A leucine on a loop of the DUF5666 domain-containing protein from Haloarcula stood out in this site, with tryptophan, valine and histidine from a 75-residue minibinder gathered around it. Every verdict on binding here came from a prediction, and the structures too were computed rather than measured.

Target sequence: MKRRTVLAGVVPFLQVGRWLDQLLLVNQGEIVQKRFVGIAEGETTEITVTDDDGTTVSSEHEGQLGQSPAEISPEVATSLRERYDSIRFHVTVNHHNDSPKVFGRTGTIEYQTSRTLYSGIAVGDHISFQTSLLNANSIISLSCLANEKESLQRRCRVGVEDPTAE

Starting binder: MSEREQKLARLEELSRQMRETWKQLVAVHERMVALEENGNDITDEIYAEDRRLLYRYIALFKEYVITFLQYLALQ

Modelled complex:
Amino acid sequence: MKRRTVLAGVVPFLQVGRWLDQLLLVNQGEIVQKRFVGIAEGETTEITVTDDDGTTVSSEHEGQLGQSPAEISPEVATSLRERYDSIRFHVTVNHHNDSPKVFGRTGTIEYQTSRTLYSGIAVGDHISFQTSLLNANSIISLSCLANEKESLQRRCRVGVEDPTAE
Amino acid sequence: MSEREQKLARLEELSRQMRETWKQLVAVHERMVALEENGNDITDEIYAEDRRLLYRYIALFKEYVITFLQYLALQ
Repeated sequence: MKRRTVLAGVVPFLQVGRWLDQLLLVNQGEIVQKRFVGIAEGETTEITVTDDDGTTVSSEHEGQLGQSPAEISPEVATSLRERYDSIRFHVTVNHHNDSPKVFGRTGTIEYQTSRTLYSGIAVGDHISFQTSLLNANSIISLSCLANEKESLQRRCRVGVEDPTAE
Repeated sequence: MSEREQKLARLEELSRQMRETWKQLVAVHERMVALEENGNDITDEIYAEDRRLLYRYIALFKEYVITFLQYLALQ
């Protein structure tokens, strides 16, 4: 383990904590698509696809997903797990260009996420989020959500506490 | 124990905890990969455990960096 750095002792310790939060936890972007898929016997079915034009529901599930098919309730998810071997929740993020990034990503990337996070976000939302440390294609936490990029950047701060645990 | 020795002891303990937490993160990641390869669900419980371990690891790393800088300043 390296024991020394050239920069030691120059920076106030509270400021170091904030810099580490920015470097380690900040991902930001706009949700541009949501896809809910089922997998059975190796075949993928796009149960819903949501974009800025609206939600398309597969003919096999028309009328079965309730009034908000872009949001998947625990009851609907349980029912679909009886029909499919697995179900998957995807969100596509168009990353902000001006986010501070040492480990950040750019462009448009599709992520997997949990049912709960999937159902809590909508196309057009701007989110501040964290991915799995070892699985960069999985969103595991949202620290903030706003309707506009500027609102997100003004009102949202990233901290060490898990904002979704409370 | 001197303040310098206390910081060194804390760094050693933080390093141990970070290695343990990293092993747990690797185990969760390997489970997620296996589930995906077998066409099985990654459940909300697995996502929650990955999130818990992420924040634990980041908290330990932040304390390590801050403690290391404090250790260097004690001369």

That leucine, target L134, met W22, V26 and H29 of the binder's first helix. The binder's connecting loop ran beside target strand residues S86 to R88, and its second helix stretched past target I140 to a largely nonpolar patch around target F13, V16 and L20. Each candidate was made from the best design so far, called the parent, and compared with it.

The first candidate carried Y55Q and Q70E in the second helix. Y55 had hydrogen-bonded to target Q130 and S141 and lain against V160 to D162, while Q70 touched target F13. The variant was predicted to be a worse binder than the parent. It could not be placed reliably, though losing the broad tyrosine ring was a plausible cost.

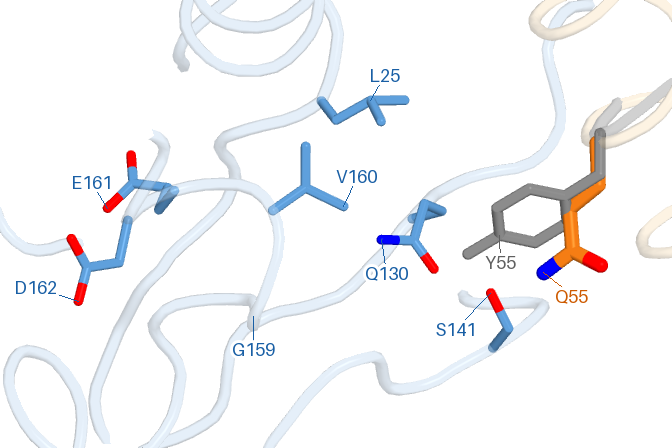
Y55Q near target Q130, S141 and D162, with the old side chain gray, the new one orange and target residues blue. In every panel, a dashed line is a polar contact in that particular model; only those that persist from model to model count as bonds in the text.

G39H and I42V altered the loop, where G39 made a backbone hydrogen bond to target S86 and I42 grazed target Q112. The calculation suggested essentially unchanged binding, and the parent was kept. H39 rested on target D85 in place of that hydrogen bond, perhaps an even trade, and V42 made no lasting contact.

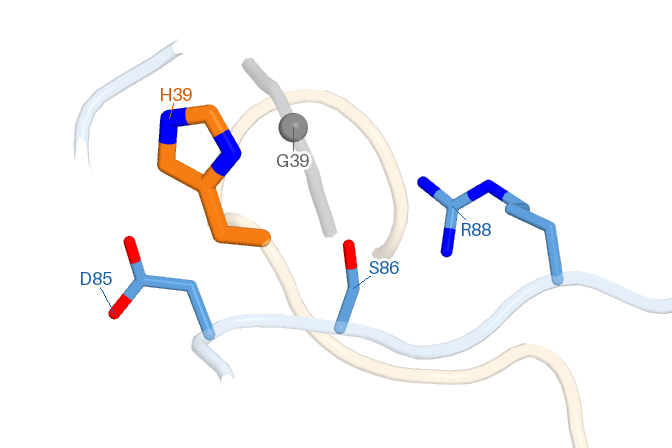
G39H beside target D85, S86 and R88.

L8H and L54I changed a first-helix leucine with no regular target partner and a second-helix leucine lying on target L133 and I140. Predicted binding was far weaker than in the parent, and no dependable arrangement emerged. Isoleucine branches close to the backbone and may have fitted poorly, or H8 may have disturbed the binder's fold.

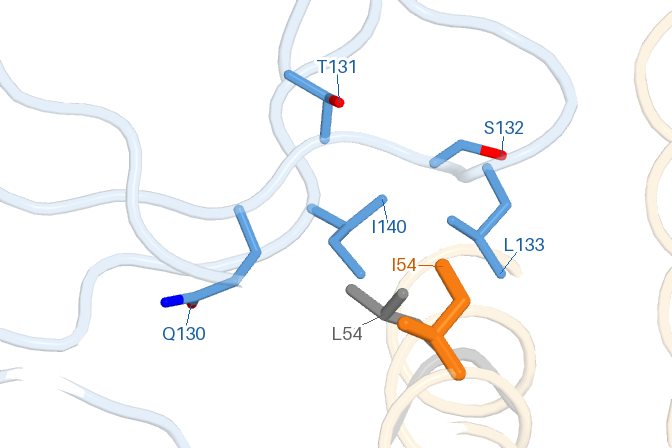
L54I among target Q130, L133 and I140.

The next candidate combined D41S and L69I. In the loop, D41 had formed a salt bridge with target R81 and a hydrogen bond to the backbone of target I87; L69 touched target A8, F13 and V16. This was modelled as a worse binder, of uncertain placement. Serine cannot supply the charge that paired with R81, which may explain part of the decline.

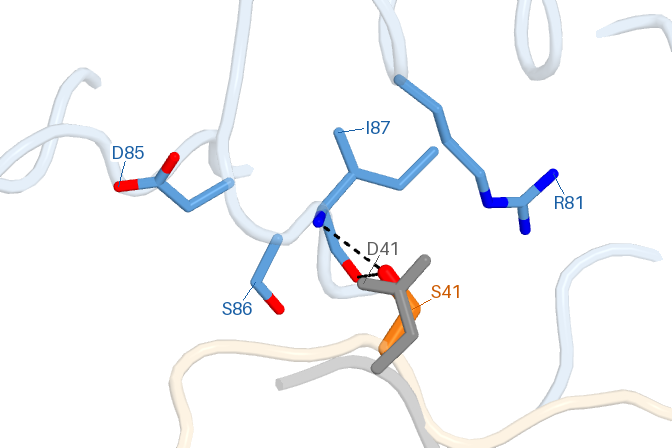
D41S near target R81, S86 and I87.

R51L and F68A both fell in the second helix. R51 had lain across target I140 and S141, paired with D162 and hydrogen-bonded to T164, whereas F68 only brushed target R4 and T5. The prediction pointed to much poorer binding and gave no trustworthy complex. Leucine could replace neither polar interaction of the arginine, although removing the F68 ring might also have mattered.

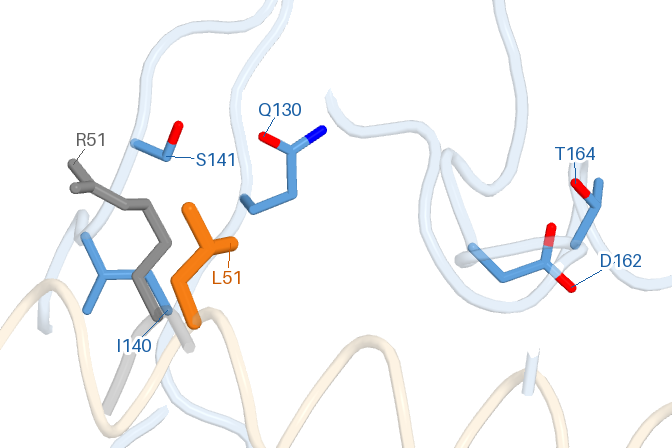
R51L near target I140, D162 and T164.

I58F and V65F replaced second-helix side chains that touched target L25 and L20, respectively. The computed association was stronger, and this candidate became the parent. F58 spread over target L20, D21, L23 and L24, and F65 reached target V16 as well as L20, while binder F61 lost touch with target L24. The larger rings probably covered this leucine-rich surface more fully.

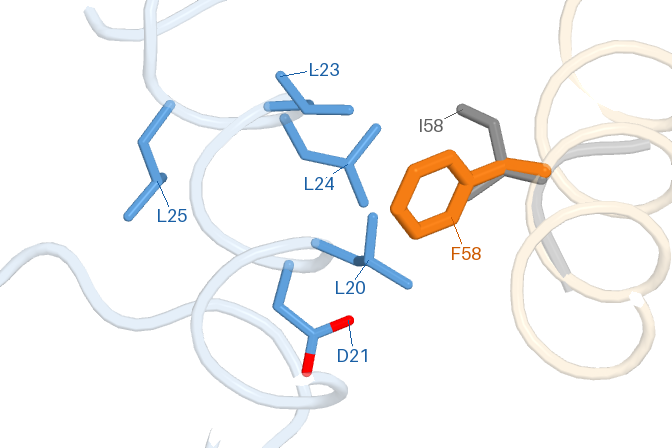
I58F beside target L20, D21, L23, L24 and L25.

N40G and Y55D followed. The backbone of N40 had hydrogen-bonded to target R88, and Y55 to target Q130 and S141. The variant was expected to be a worse binder than its parent. G40 preserved the backbone bond, but D55 found no stable partner, and binder F58 and K62 both lost contact with target L20. This suggested that the short, charged residue at 55 was the likelier cause.

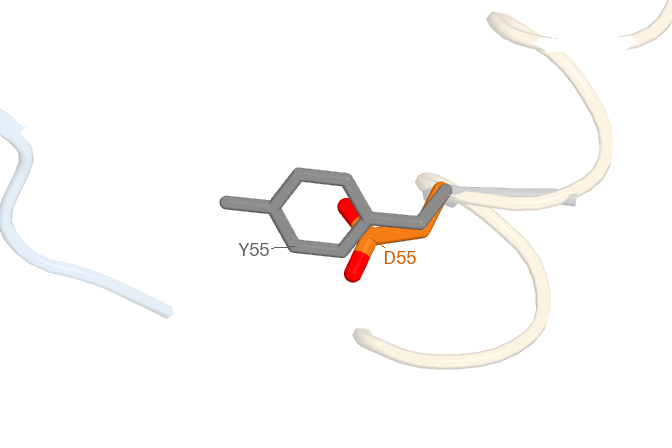
Y55D, with the old binder laid onto the new pose and no target residue near enough to draw.

Another candidate joined L54F to A73D. L54 had contacted target Q130, L133 and I140, and A73, near the binder's end, skimmed target L7. Modelling suggested better binding, and both mutations were carried forward. F54 kept the leucine's partners and added target L24, while D73 had no persistent contact. The ring's longer reach seemed the likelier benefit, though it was not tested alone.

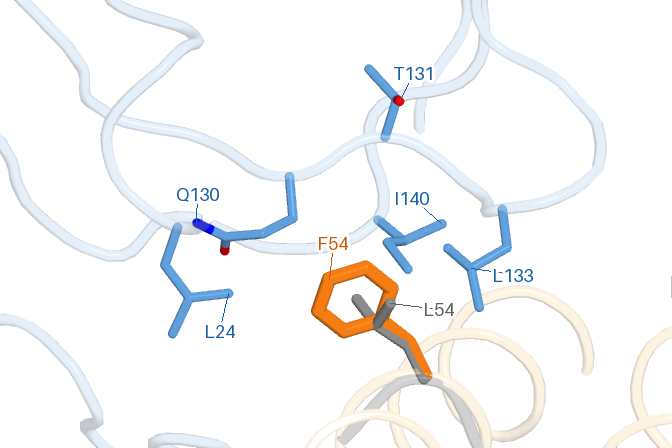
L54F among target L24, Q130, L133 and I140.

L25F and Y55N changed one residue in each helix. Binder L25 had lightly touched target L133 and L134, and Y55 still hydrogen-bonded to target Q130 and S141. The predicted interaction was far weaker than the parent's, with no reliable geometry. Asparagine was probably too small to stand in for the ring, and added bulk at binder position 25 may have compounded the loss.

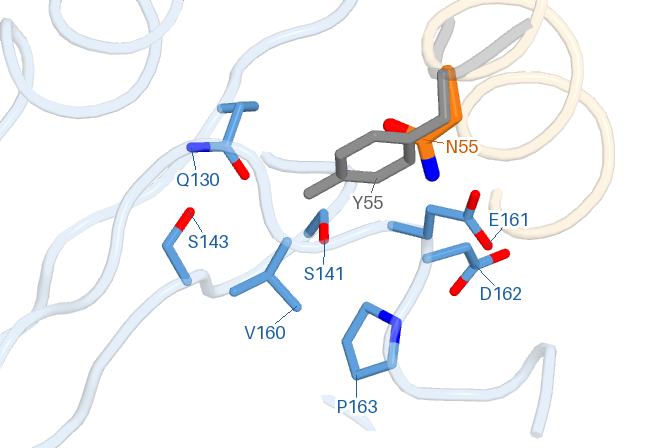
Y55N laid onto the earlier design's pose, near target Q130, S141 and D162.

Y47L and F54L exchanged two second-helix rings for leucines. Y47 had hydrogen-bonded to target Q112 and the T113 backbone, and F54 lay among target L24, Q130, L133 and I140. The candidate was computed to be a far worse binder. L47 touched target S114 and I140 without hydrogen bonds, L54 retained only target L133, and the binder's loop lost contacts with target S86. Since leucine had served at 54 in earlier parents, the missing tyrosine probably contributed to so large a fall.

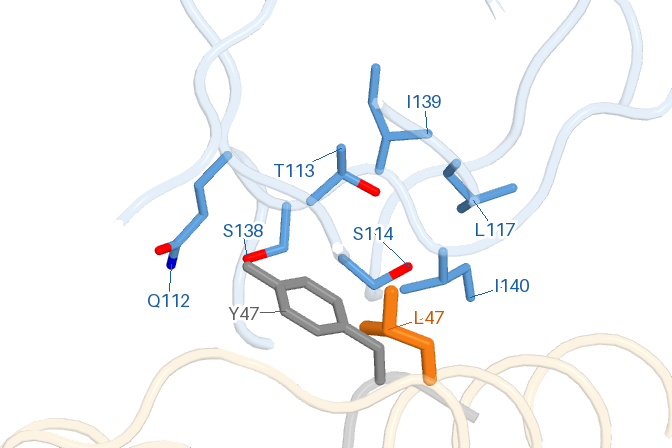
Y47L near target Q112, T113, S114 and I140.

D44L was paired with F54M. Early in the second helix, D44 had made a salt bridge with target R115 and hydrogen bonds to its backbone and to T116; F54 bridged target L24 and L133. The calculation indicated much poorer binding and left the placement unresolved. Leucine cannot make the aspartate's polar bonds, and flexible methionine may have been a poor substitute for a flat ring.

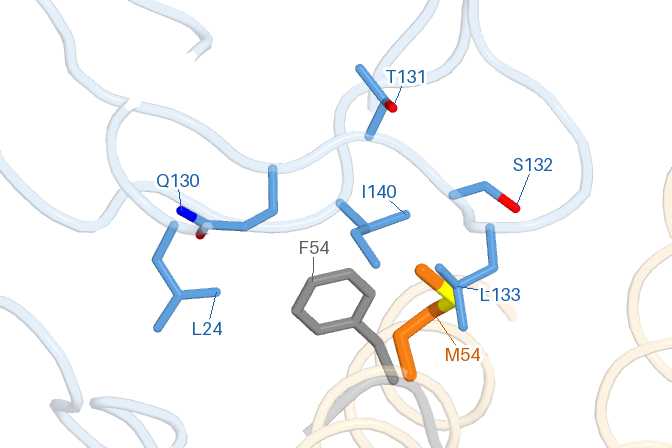
F54M laid onto the earlier design's pose, among target L24, L133 and I140.

Y47H and F65K replaced the tyrosine bonded to target Q112 and T113 and the ring covering target V16 and L20. Modelled binding was far weaker than in the parent, and no convincing complex formed. Lysine would bring a charge to a nonpolar patch, and histidine might not span the tyrosine's hydrogen-bonding distance.

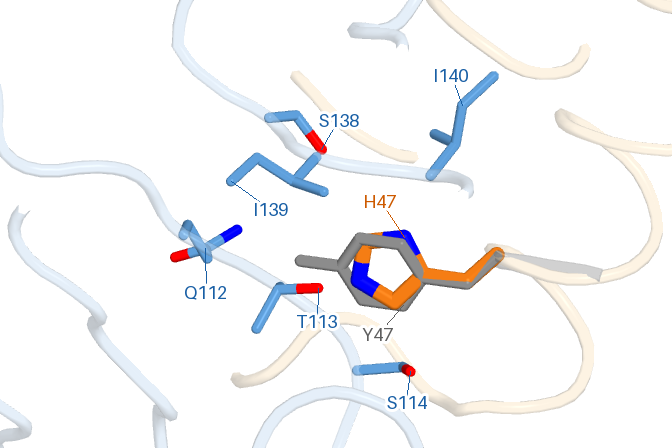
Y47H laid onto the earlier design's pose, near target Q112, T113 and S114.

D44E and K62Y altered two salt-bridging residues: D44 had engaged target R115 and T116, and K62 paired with target D21 while leaning on L20. The variant was predicted to be a much worse binder, and its contacts could not be read with confidence. Tyrosine removed the positive charge facing D21, and glutamate, though still acidic, may have been too long.

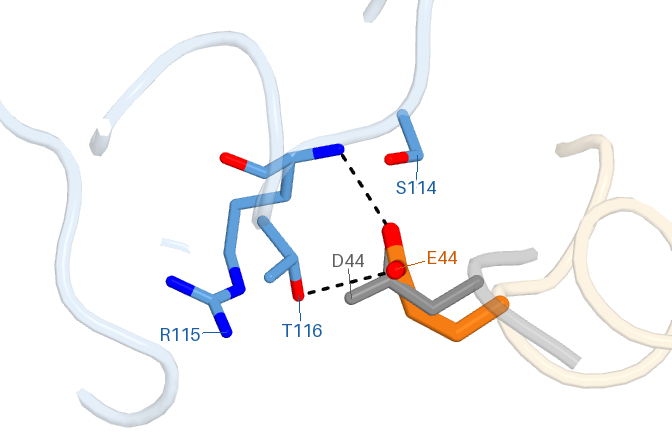
D44E beside target S114, R115 and T116.

H29Y and Y55F came next. H29 had rested on target L134 and hydrogen-bonded to its backbone, while Y55 bonded to target Q130 and S141. The prediction suggested better binding, making this the new parent. Those hydrogen bonds vanished, but Y29 lay against target L134 and N135, and F55 against target L24, Q130, S141 and D162. The ring at 55 thus appeared to matter more than its hydroxyl, although either mutation could have supplied the gain.

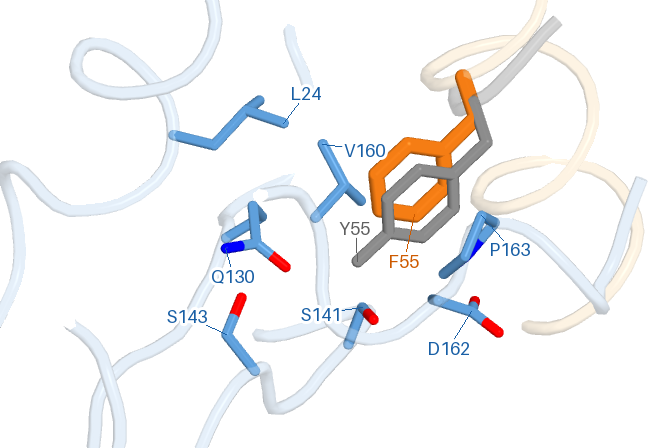
Y55F among target L24, Q130, S141 and D162.

L25I and E36D were both in the first helix, where L25 grazed target L133 and L134 and E36 hydrogen-bonded to target Q112. Computed binding was about as strong as in the parent, which was retained. I25 settled against both target leucines, and D36 formed a salt bridge with target R88 in place of the hydrogen bond. Gains and losses may have cancelled.

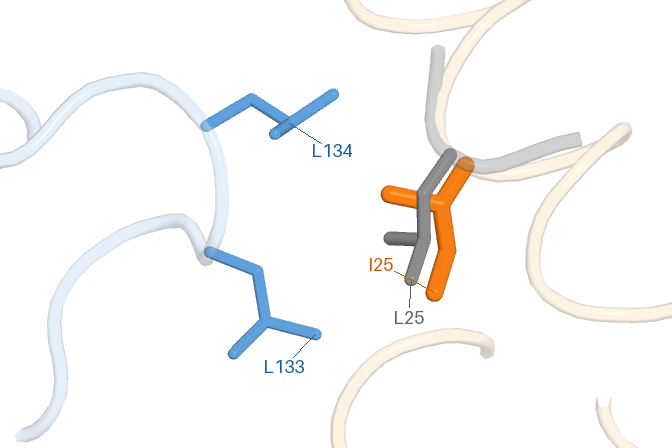
L25I beside target L133 and L134.

The best design overall carried H29Y, L54F, Y55F, I58F, V65F and A73D. It was predicted to bind far better than the starting binder, through a confidently modelled interface.

Final binder: MSEREQKLARLEELSRQMRETWKQLVAVYERMVALEENGNDITDEIYAEDRRLFFRYFALFKEYFITFLQYLDLQ

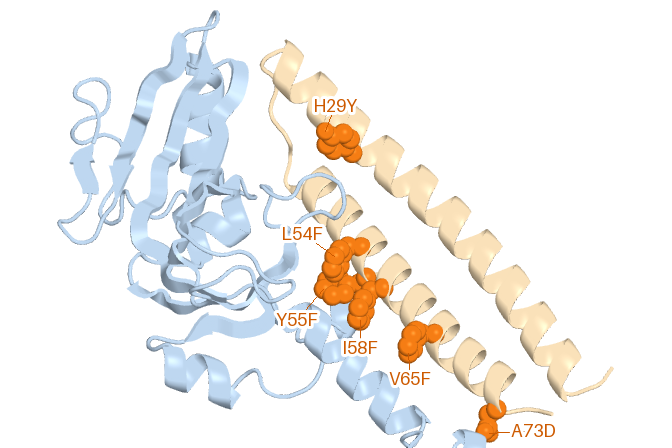
The final complex, with the target pale blue, the binder pale orange and side chains that differ from the start as orange spheres.

Against this target, the predictions favored aromatic side chains along the binder's second helix: phenylalanines at 54, 55 and 58 around target L24, and another at 65 over target V16 and L20. On the first helix, W22, V26 and a ring at 29 enclosed target L134. The favored designs also kept their polar anchors, with D41 facing target R81, D44 facing target R115 and T116, Y47 reaching target Q112 and T113, R51 across target I140 and S141, and K62 paired with target D21.

Binder positions 25, 36, 39 and 42 tolerated some change. The predictions disfavored candidates with smaller polar residues at 55, nonaromatic replacements at 54, a positive charge at 65 or substitutions at the polar anchors. Because mutations always came in pairs, each single-position preference remained an inference, but together they favored broad rings on the target's nonpolar surface with the surrounding charge pairs left in place.